# Fitting a nanobody to a DUF192 protein

The site on this DUF192 domain-containing protein from Taylorella equigenitalis poses a mixed chemical problem. Greasy isoleucines lie close to an aspartate and a lysine, so a binder must cover hydrocarbon while accommodating charges of both signs.

Target: MTHKLIKKFSLFLLFVGLISPVYADPAQKTLIINDSKLSVEIADTPSSQQLGLMHRETLDPNHGMLFVFEEPQKLCFWMKNTLIPLSIAYIDQNFKIIDILDMQPLDETPICAKQDAQYALEVNQGWFKLNNIKIGDLIGISK

Starting nanobody: DVQLQASGGGSVQAGGSLRLSCVASQNLSSDMILGWYRQVPGSQRERVALIHNDITLYAGSVEGRFTISRDNAKNSIYLQMNNLKPEDSAVYYCRAKDNKIYWGQGTQVTVSS

The predicted pose of the binder on its target:
Amino acid sequence: MTHKLIKKFSLFLLFVGLISPVYADPAQKTLIINDSKLSVEIADTPSSQQLGLMHRETLDPNHGMLFVFEEPQKLCFWMKNTLIPLSIAYIDQNFKIIDILDMQPLDETPICAKQDAQYALEVNQGWFKLNNIKIGDLIGISK
Amino acid sequence: DVQLQASGGGSVQAGGSLRLSCVASQNLSSDMILGWYRQVPGSQRERVALIHNDITLYAGSVEGRFTISRDNAKNSIYLQMNNLKPEDSAVYYCRAKDNKIYWGQGTQVTVSS
């Protein structure tokens, strides 16, 4: 019936951070997409997914964040508190890219997958184009 | 520069198997993406299989029939091809990629009905 809860509750690349740097570094994994490599932080908890890449001033080339959800669902992301121009790929349960969109810094307009997705991948804007990555490409992930 | 030497092609009946080998002139860095591509006359080369550490990717047309592997001690990449079909007939090329792309010479695979 209604999916407004998912949209409204900080899907969302948001943190109004009081988080101390006492936490260990996020887990890093390697992705292969087509014949390109990408190093990603994994966001697989509600808190890491809510924080996302907020407040980051830069993101290294060939680095990104992979958002991992337990089940395929309608995913929506926004750029609240997000300073870096990003692109997002929505990825289905079979590790296939089903949508690629650009997102502008600080834009709070939700950008939603057109189909159910289980993963979302955020990278520096332009990275998918530079690496000739398209809808339909498959993603491999380490371990 | 890395040099790649592919071998193991030949002629087989449909349903048969072949194993392609590709030997590198020097150690293949764990950083590289290694793979097999194939080409029929008049077409572009197409990806068949890729490997990077424990990650493998396959073309849909070969999934479940072909297996890519590597042997670091022998600086080698392999493609085990099972249940071969006439559509698999092509020249097969191994490839290694880091900042540069290194191609092996082709090895012909011919599958007769």
């Amino acid at each position: 019936m209604t999916h407004k809860l998912i949209k409204k509750f900080s899907l969302f690349l948001l943190f109004v951070g009081l988080i101390s740097p006492v936490y260990a570094d996020p887990a890093q994994k390697t992705l292969i997409i087509n014949d390109s490599k990408l190093s990603v932080e994994i966001a697989d908890t509600p808190s890491s997914q809510q924080l996302g890449l907020m407040h980051r001033e830069t993101l290294d080339p060939n680095h990104g964040m992979l958002f991992v959800f337990e089940e395929p669902q309608k995913l929506c992301f926004w750029m609240k508190n997000t300073l870096i121009p990003l692109s997002i790929a929505y990825i289905d349960q079979n590790f296939k890219i089903i949508d690629i969109l650009d997102m502008q810094p600080l834009d709070e307009t939700p950008i939603c997958a057109k189909q159910d997705a289980q993963y979302a991948l955020e990278v520096n804007q332009g990275w998918f184009k530079l690496n000739n990555i398209k809808i339909g490409d498959l993603i491999g992930i380490s371990k | 520069d890395v040099q790649l030497q592919a071998s193991g092609g030949g002629s087989v009946q449909a349903g048969g198997s072949l194993r392609l080998s590709c030997v590198a002139s020097q150690n293949l860095s764990s950083d590289m993406i290694l793979g097999w591509y194939r080409q029929v006359p008049g077409s572009q080369r197409e990806r068949v299989a890729l490997i990077h550490n424990d990650i493998t990717l396959y073309a849909g047309s070969v999934e479940g029939r072909f297996t890519i592997s590597r042997d670091n001690a022998k600086n080698s990449i392999y493609l085990q091809m099972n249940n071969l079909k006439p559509e698999d007939s092509a020249v097969y090329y191994c490839r290694a990629k880091d900042n540069k792309i290194y191609w092996g010479q082709g090895t012909q695979v011919t599958v007769s009905s």

Numbering is sequential along each chain. All structures and effects on binding here are computed judgements, not measurements.

Initially, the binder's CDR2 loop rests against target I32 and the stretch from I139 to K143. CDR1 meets target K37, and CDR3 meets target D35. Each mutant's swaps are made in the baseline, the best binder so far, which changes only when a mutant improves on it.

## Mutant 1

Q: Would H52Y and D54Y give a firmer hold?

A: No, the predicted hold is looser. In CDR2, H52 lies against target I32 and K37, while D54 hydrogen-bonds to the target's K143 backbone. The mutant finds no reliable pose, perhaps because two tyrosines crowd the loop.

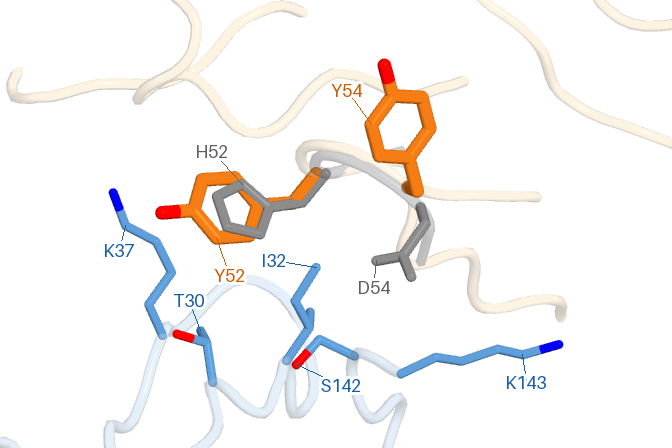
H52Y and D54Y near target I32, K37 and K143, with old side chains gray, new ones orange and target residues blue. Only one of the repeated predictions is pictured each time, with dashes for its possible hydrogen bonds; the description keeps to bonds found in a majority of the models.

## Mutant 2

Q: Do D54L, I55K and K97Y weaken the interaction?

A: Yes, it is predicted to weaken. D54 and K97 lose the side chains that hydrogen-bond to the target backbone at K143 and D35. Lysine also brings charge where I55 covers target I32 and I141. No dependable pose remains to apportion blame.

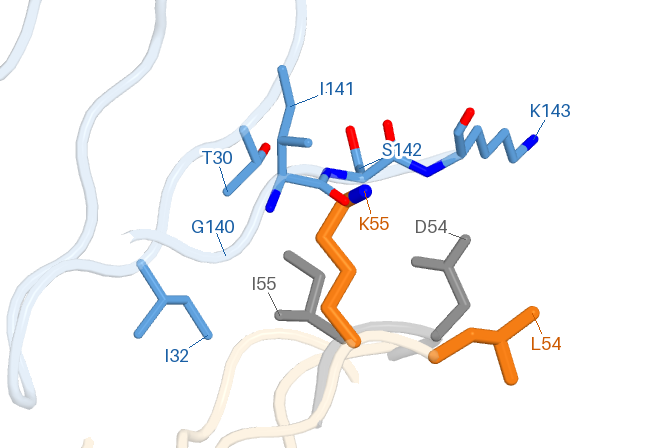
I55K and D54L, overlaid on the earlier pose, near target I32, I141 and K143.

## Mutant 3

Q: Are D31N, I55T and L57M favourable?

A: No, they are modelled as unfavourable, with placement uncertain. Asparagine lacks the charge that pairs CDR1's D31 with target K37. The other swaps reshape the hydrophobic cover over target I32, which may also matter.

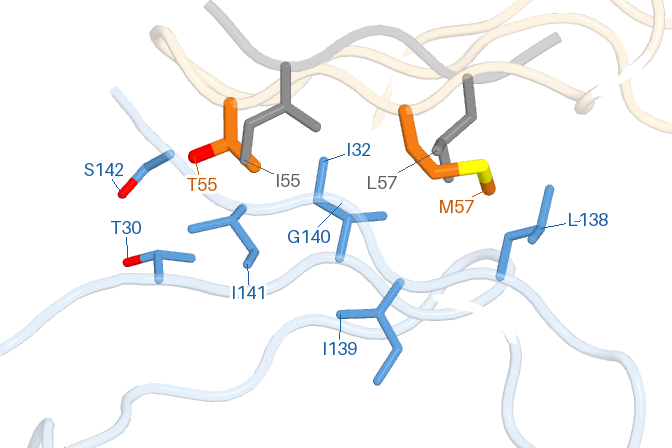
I55T and L57M near target I32 and G140.

## Mutant 4

Q: Is binding better after D31Y and D54R?

A: No, predicted binding is worse, and no clear pose emerges. Both acids contact target lysines, D31 at K37 and D54 at K143, so removing them and adding arginine plausibly spoils the charge match.

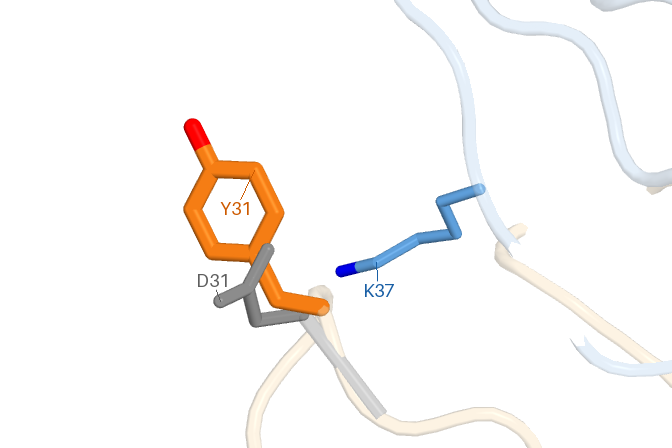
D31Y, overlaid on the earlier pose, near target K37.

## Mutant 5

Q: Would N53D and I55A make the binder grip harder?

A: Yes, the predicted grip is firmer, and this becomes the baseline. In CDR2, previously unengaged position 53 now grazes target T30. A55 keeps target I32, I141 and S142 but gives up G140. H52 gains target T30, while I33 and R95 lose some packing. The smaller side chain may seat the loop better, though neither swap is tested alone.

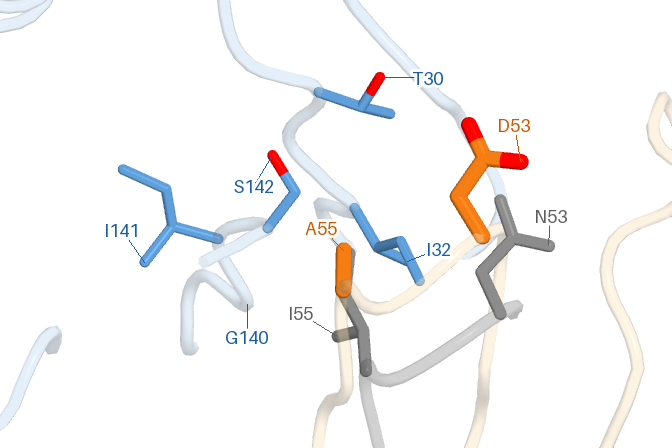
I55A and N53D near target T30, I32 and I141.

## Mutant 6

Q: Do L50I and A59V loosen the interaction?

A: Yes, greatly, in the prediction, leaving no credible pose. L50 rests on target I32, whereas A59 has no lasting contact. Both replacements branch near the backbone, which might distort CDR2.

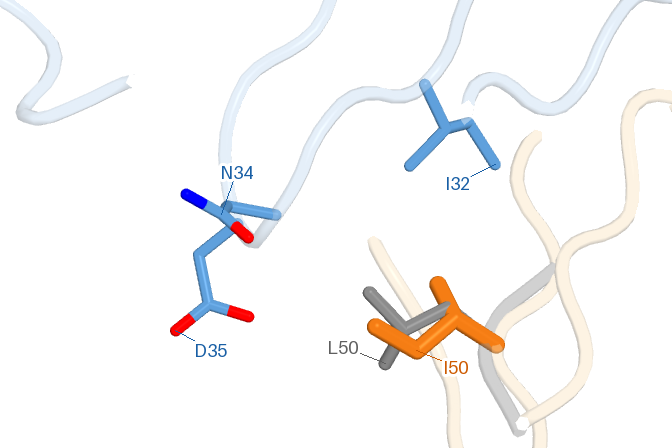
L50I near target I32, N34 and D35.

## Mutant 7

Q: Would you call D31Y and R95H favourable?

A: No, the computed effect is unfavourable. Y31 retains the backbone hydrogen bond to target K37 but loses the salt bridge. In CDR3, H95 drops arginine's bridge to target D35. Losing two charge pairs probably outweighs L50's new contact with target D35.

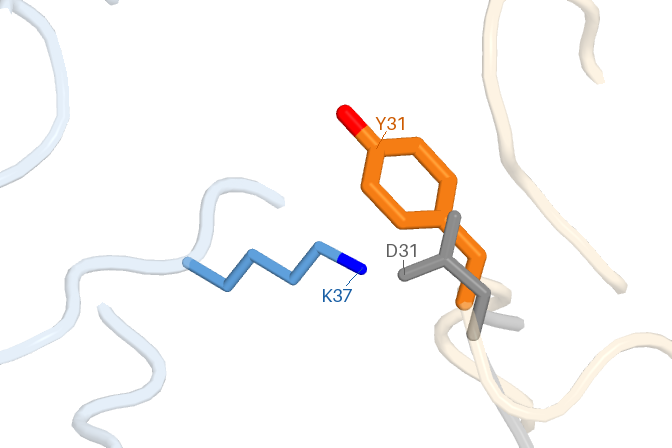
D31Y beside target K37.

## Mutant 8

Q: Does binding improve with I51P and Y58F?

A: No, it is predicted to be far worse, without a settled pose. I51 and Y58 only brush target I32 and L138, respectively, so contacts explain little. Proline may disrupt the backbone supporting CDR2.

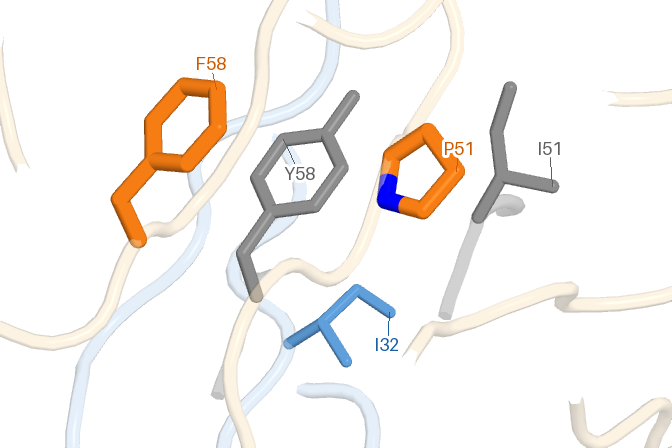
Y58F and I51P near target I32.

## Mutant 9

Q: Would I51E and D54Q hold the target more firmly?

A: No, the predicted hold is about the same, so the baseline stays. Position 51 still skims target I32. Q54 gives up the hydrogen bond to target K143, and D31 loses its salt bridge, while D53 settles against target T30. That hydrogen bond therefore seems dispensable here.

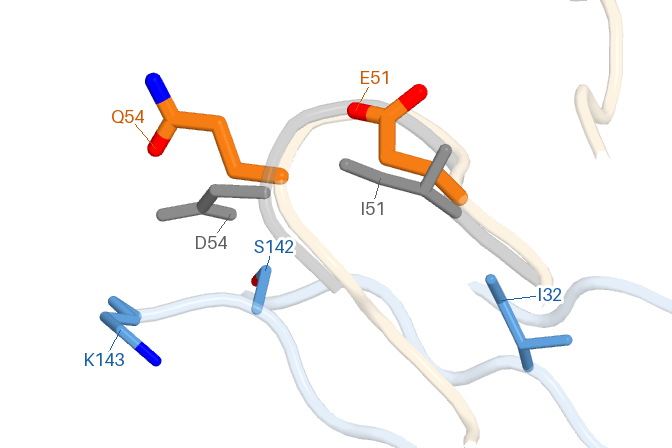
D54Q and I51E near target I32, S142 and K143.

## Mutant 10

Q: Do T56L and L57F weaken the interaction?

A: Yes, the predicted weakening is large, and the pose becomes unreliable. T56 makes only glancing contact, but L57 nestles against target I32 and L138 through G140. The bulkier pair may not fit.

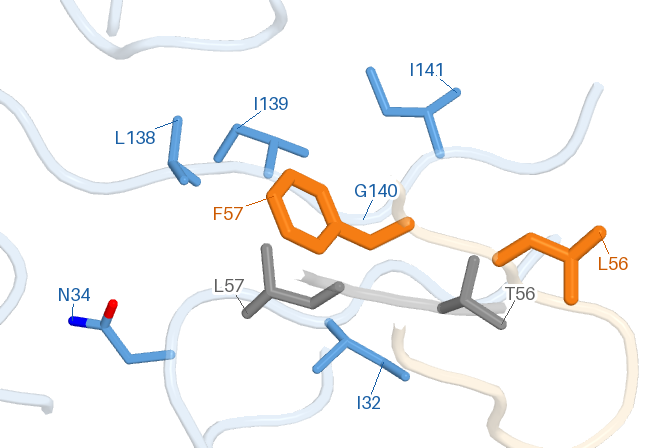
L57F and T56L near target I32, L138 and G140.

## Mutant 11

Q: Is combining D54Q with A55N favourable?

A: No, it is modelled as highly unfavourable, with no trustworthy pose. D54Q is tolerated in mutant 9, so suspicion falls on A55N, which puts a larger, polar group where alanine meets target I32 and I141.

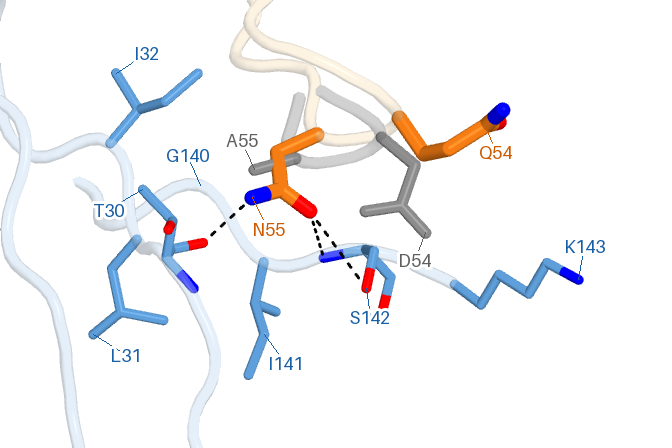
A55N and D54Q near target I32, I141 and K143.

## Mutant 12

Q: Is binding better after D31E and H52V, or not?

A: Yes, predicted binding is far better, making this the baseline. E31 keeps the salt bridge to target K37 without the backbone hydrogen bond. V52 keeps target I32 and K37 but leaves T30. Glutamate's reach or valine's compact, greasy shape could help, though the contacts alone don't explain the gain.

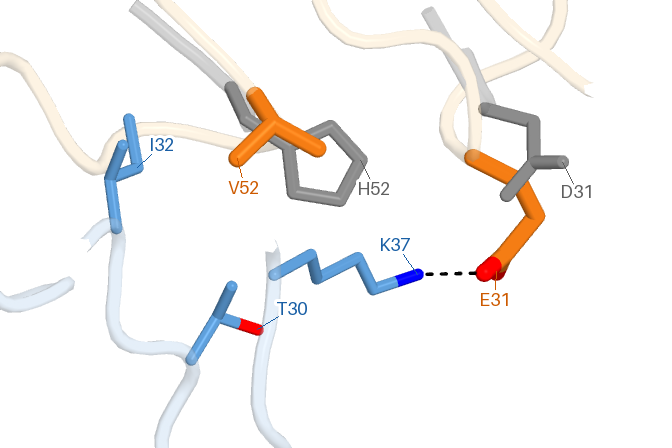
H52V and D31E near target T30, I32 and K37.

## Mutant 13

Q: With I33W and A55T, would the hold be firmer?

A: No, it is expected to be much looser, and no convincing pose appears. CDR1's I33 lies against target S36 and K37, and A55 against target I32 and I141. Both swaps add bulk where space may be scarce.

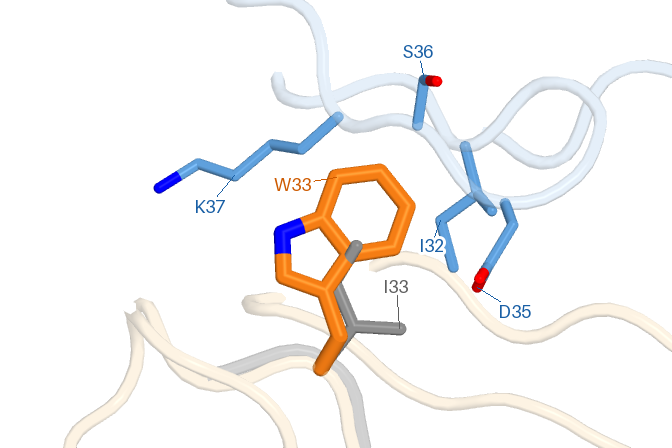
I33W, overlaid on the earlier pose, near target S36 and K37.

## Mutant 14

Q: Do A55I, L57I and N99D weaken binding?

A: Yes, predicted binding drops sharply, and placement is uncertain. CDR3's N99 has no stable contact, while A55 and L57 both cover target I32. Restoring the original I55 beside a differently branched residue 57 may upset that fit.

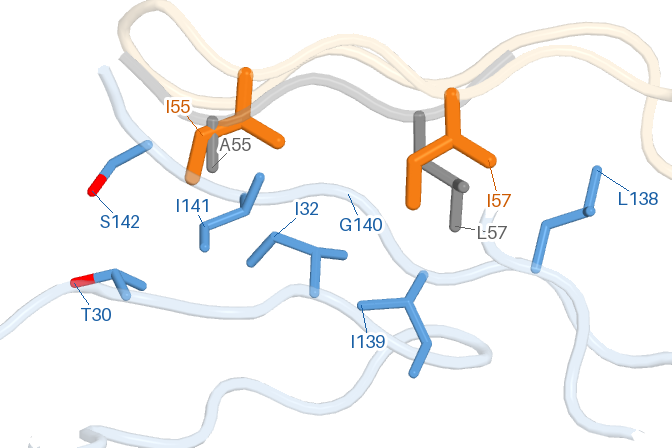
A55I and L57I near target I32, L138 and I141.

## Mutant 15

Q: Are I33T and K97H favourable changes?

A: No, they are computed to be strongly unfavourable. T33 trades packing on target S36 and K37 for a hydrogen bond to the D35 backbone. H97 still touches target D35 but loses lysine's salt bridge and hydrogen bond. Framework R47 also releases target N34, and L57 leaves target I32. New contacts, including D53's hydrogen bond to target T30, apparently cannot compensate.

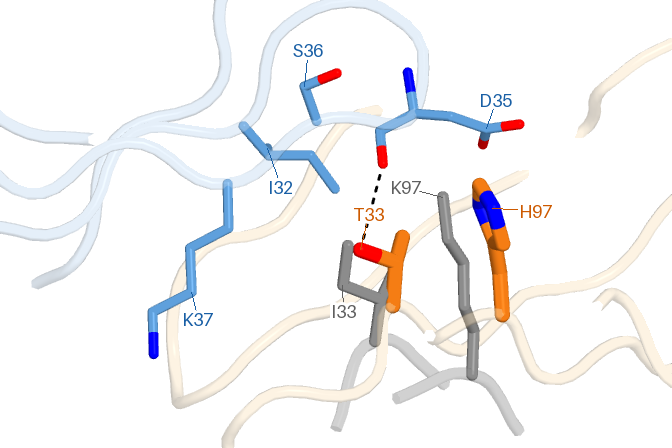
I33T and K97H near target D35, S36 and K37.

## Mutant 16

Q: Is binding better after S29D, I33V and I101V?

A: Yes, predicted binding improves, and this becomes the baseline. Positions 29 and 101 make no persistent contact before or after. V33 shifts from target S36 to D35 while keeping K37. E31 and L50 gain packing on target K37 and D35, respectively, and D53 hydrogen-bonds to target T30. The smaller valine may allow closer seating, but its effect is not isolated.

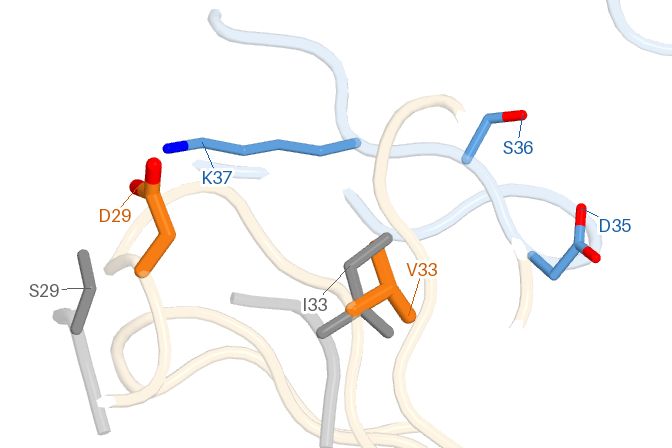
I33V and S29D near target D35, S36 and K37.

## Mutant 17

Q: Would L50W and D53Y tighten the hold?

A: No, the predicted hold is far weaker, with no secure pose. L50 fits against target I32 and D35, while D53 hydrogen-bonds to target T30 and pairs with K37. The large rings may crowd both spots, and tyrosine forfeits the charge.

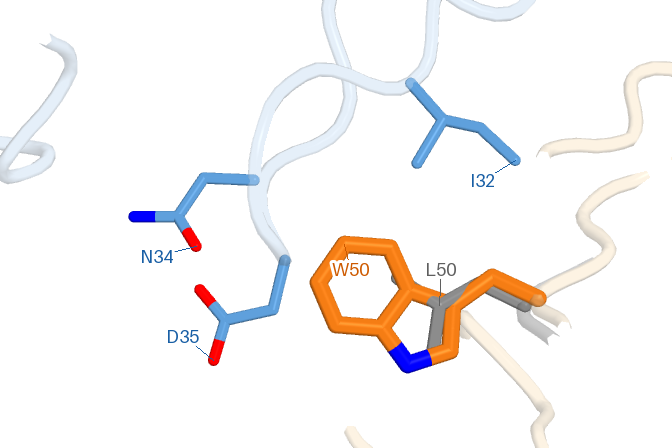
L50W near target I32, N34 and D35.

## What this target wants

The best design is mutant 16, carrying S29D, D31E, I33V, H52V, N53D, I55A and I101V. Its predicted binding is far better than the starting nanobody's, and its interface is modelled confidently.

Final nanobody: DVQLQASGGGSVQAGGSLRLSCVASQNLDSEMVLGWYRQVPGSQRERVALIVDDATLYAGSVEGRFTISRDNAKNSIYLQMNNLKPEDSAVYYCRAKDNKVYWGQGTQVTVSS

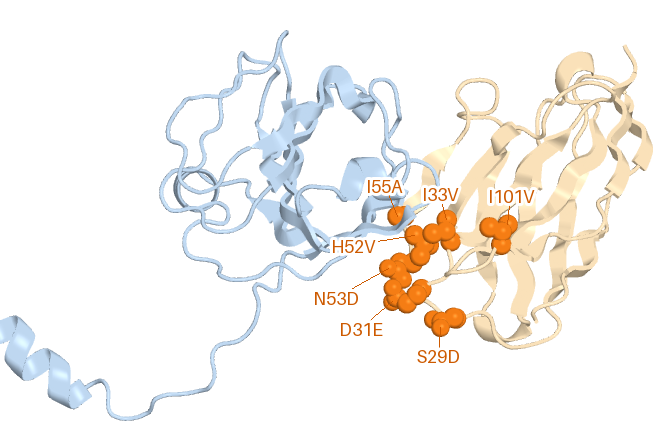
The final complex, with the target pale blue, the binder pale orange and side chains that differ from the start as orange spheres.

The predictions favour modest hydrophobic side chains around target I32: binder L50, V52, A55 and L57, with V33 nearby against target D35 and K37. They favour matched charges around this core, with binder E31 and D53 pairing with target K37, and binder R95 and K97 with target D35. Binder R47 adds a hydrogen bond to the target's N34 backbone, while position 54 seems less demanding.

They argue against new aromatic rings at the interface, larger or polar residues at binder position 55, proline at 51, and stripping the charges that face target D35 and K37. Because the swaps always come in groups, these preferences are inferences from the overall pattern.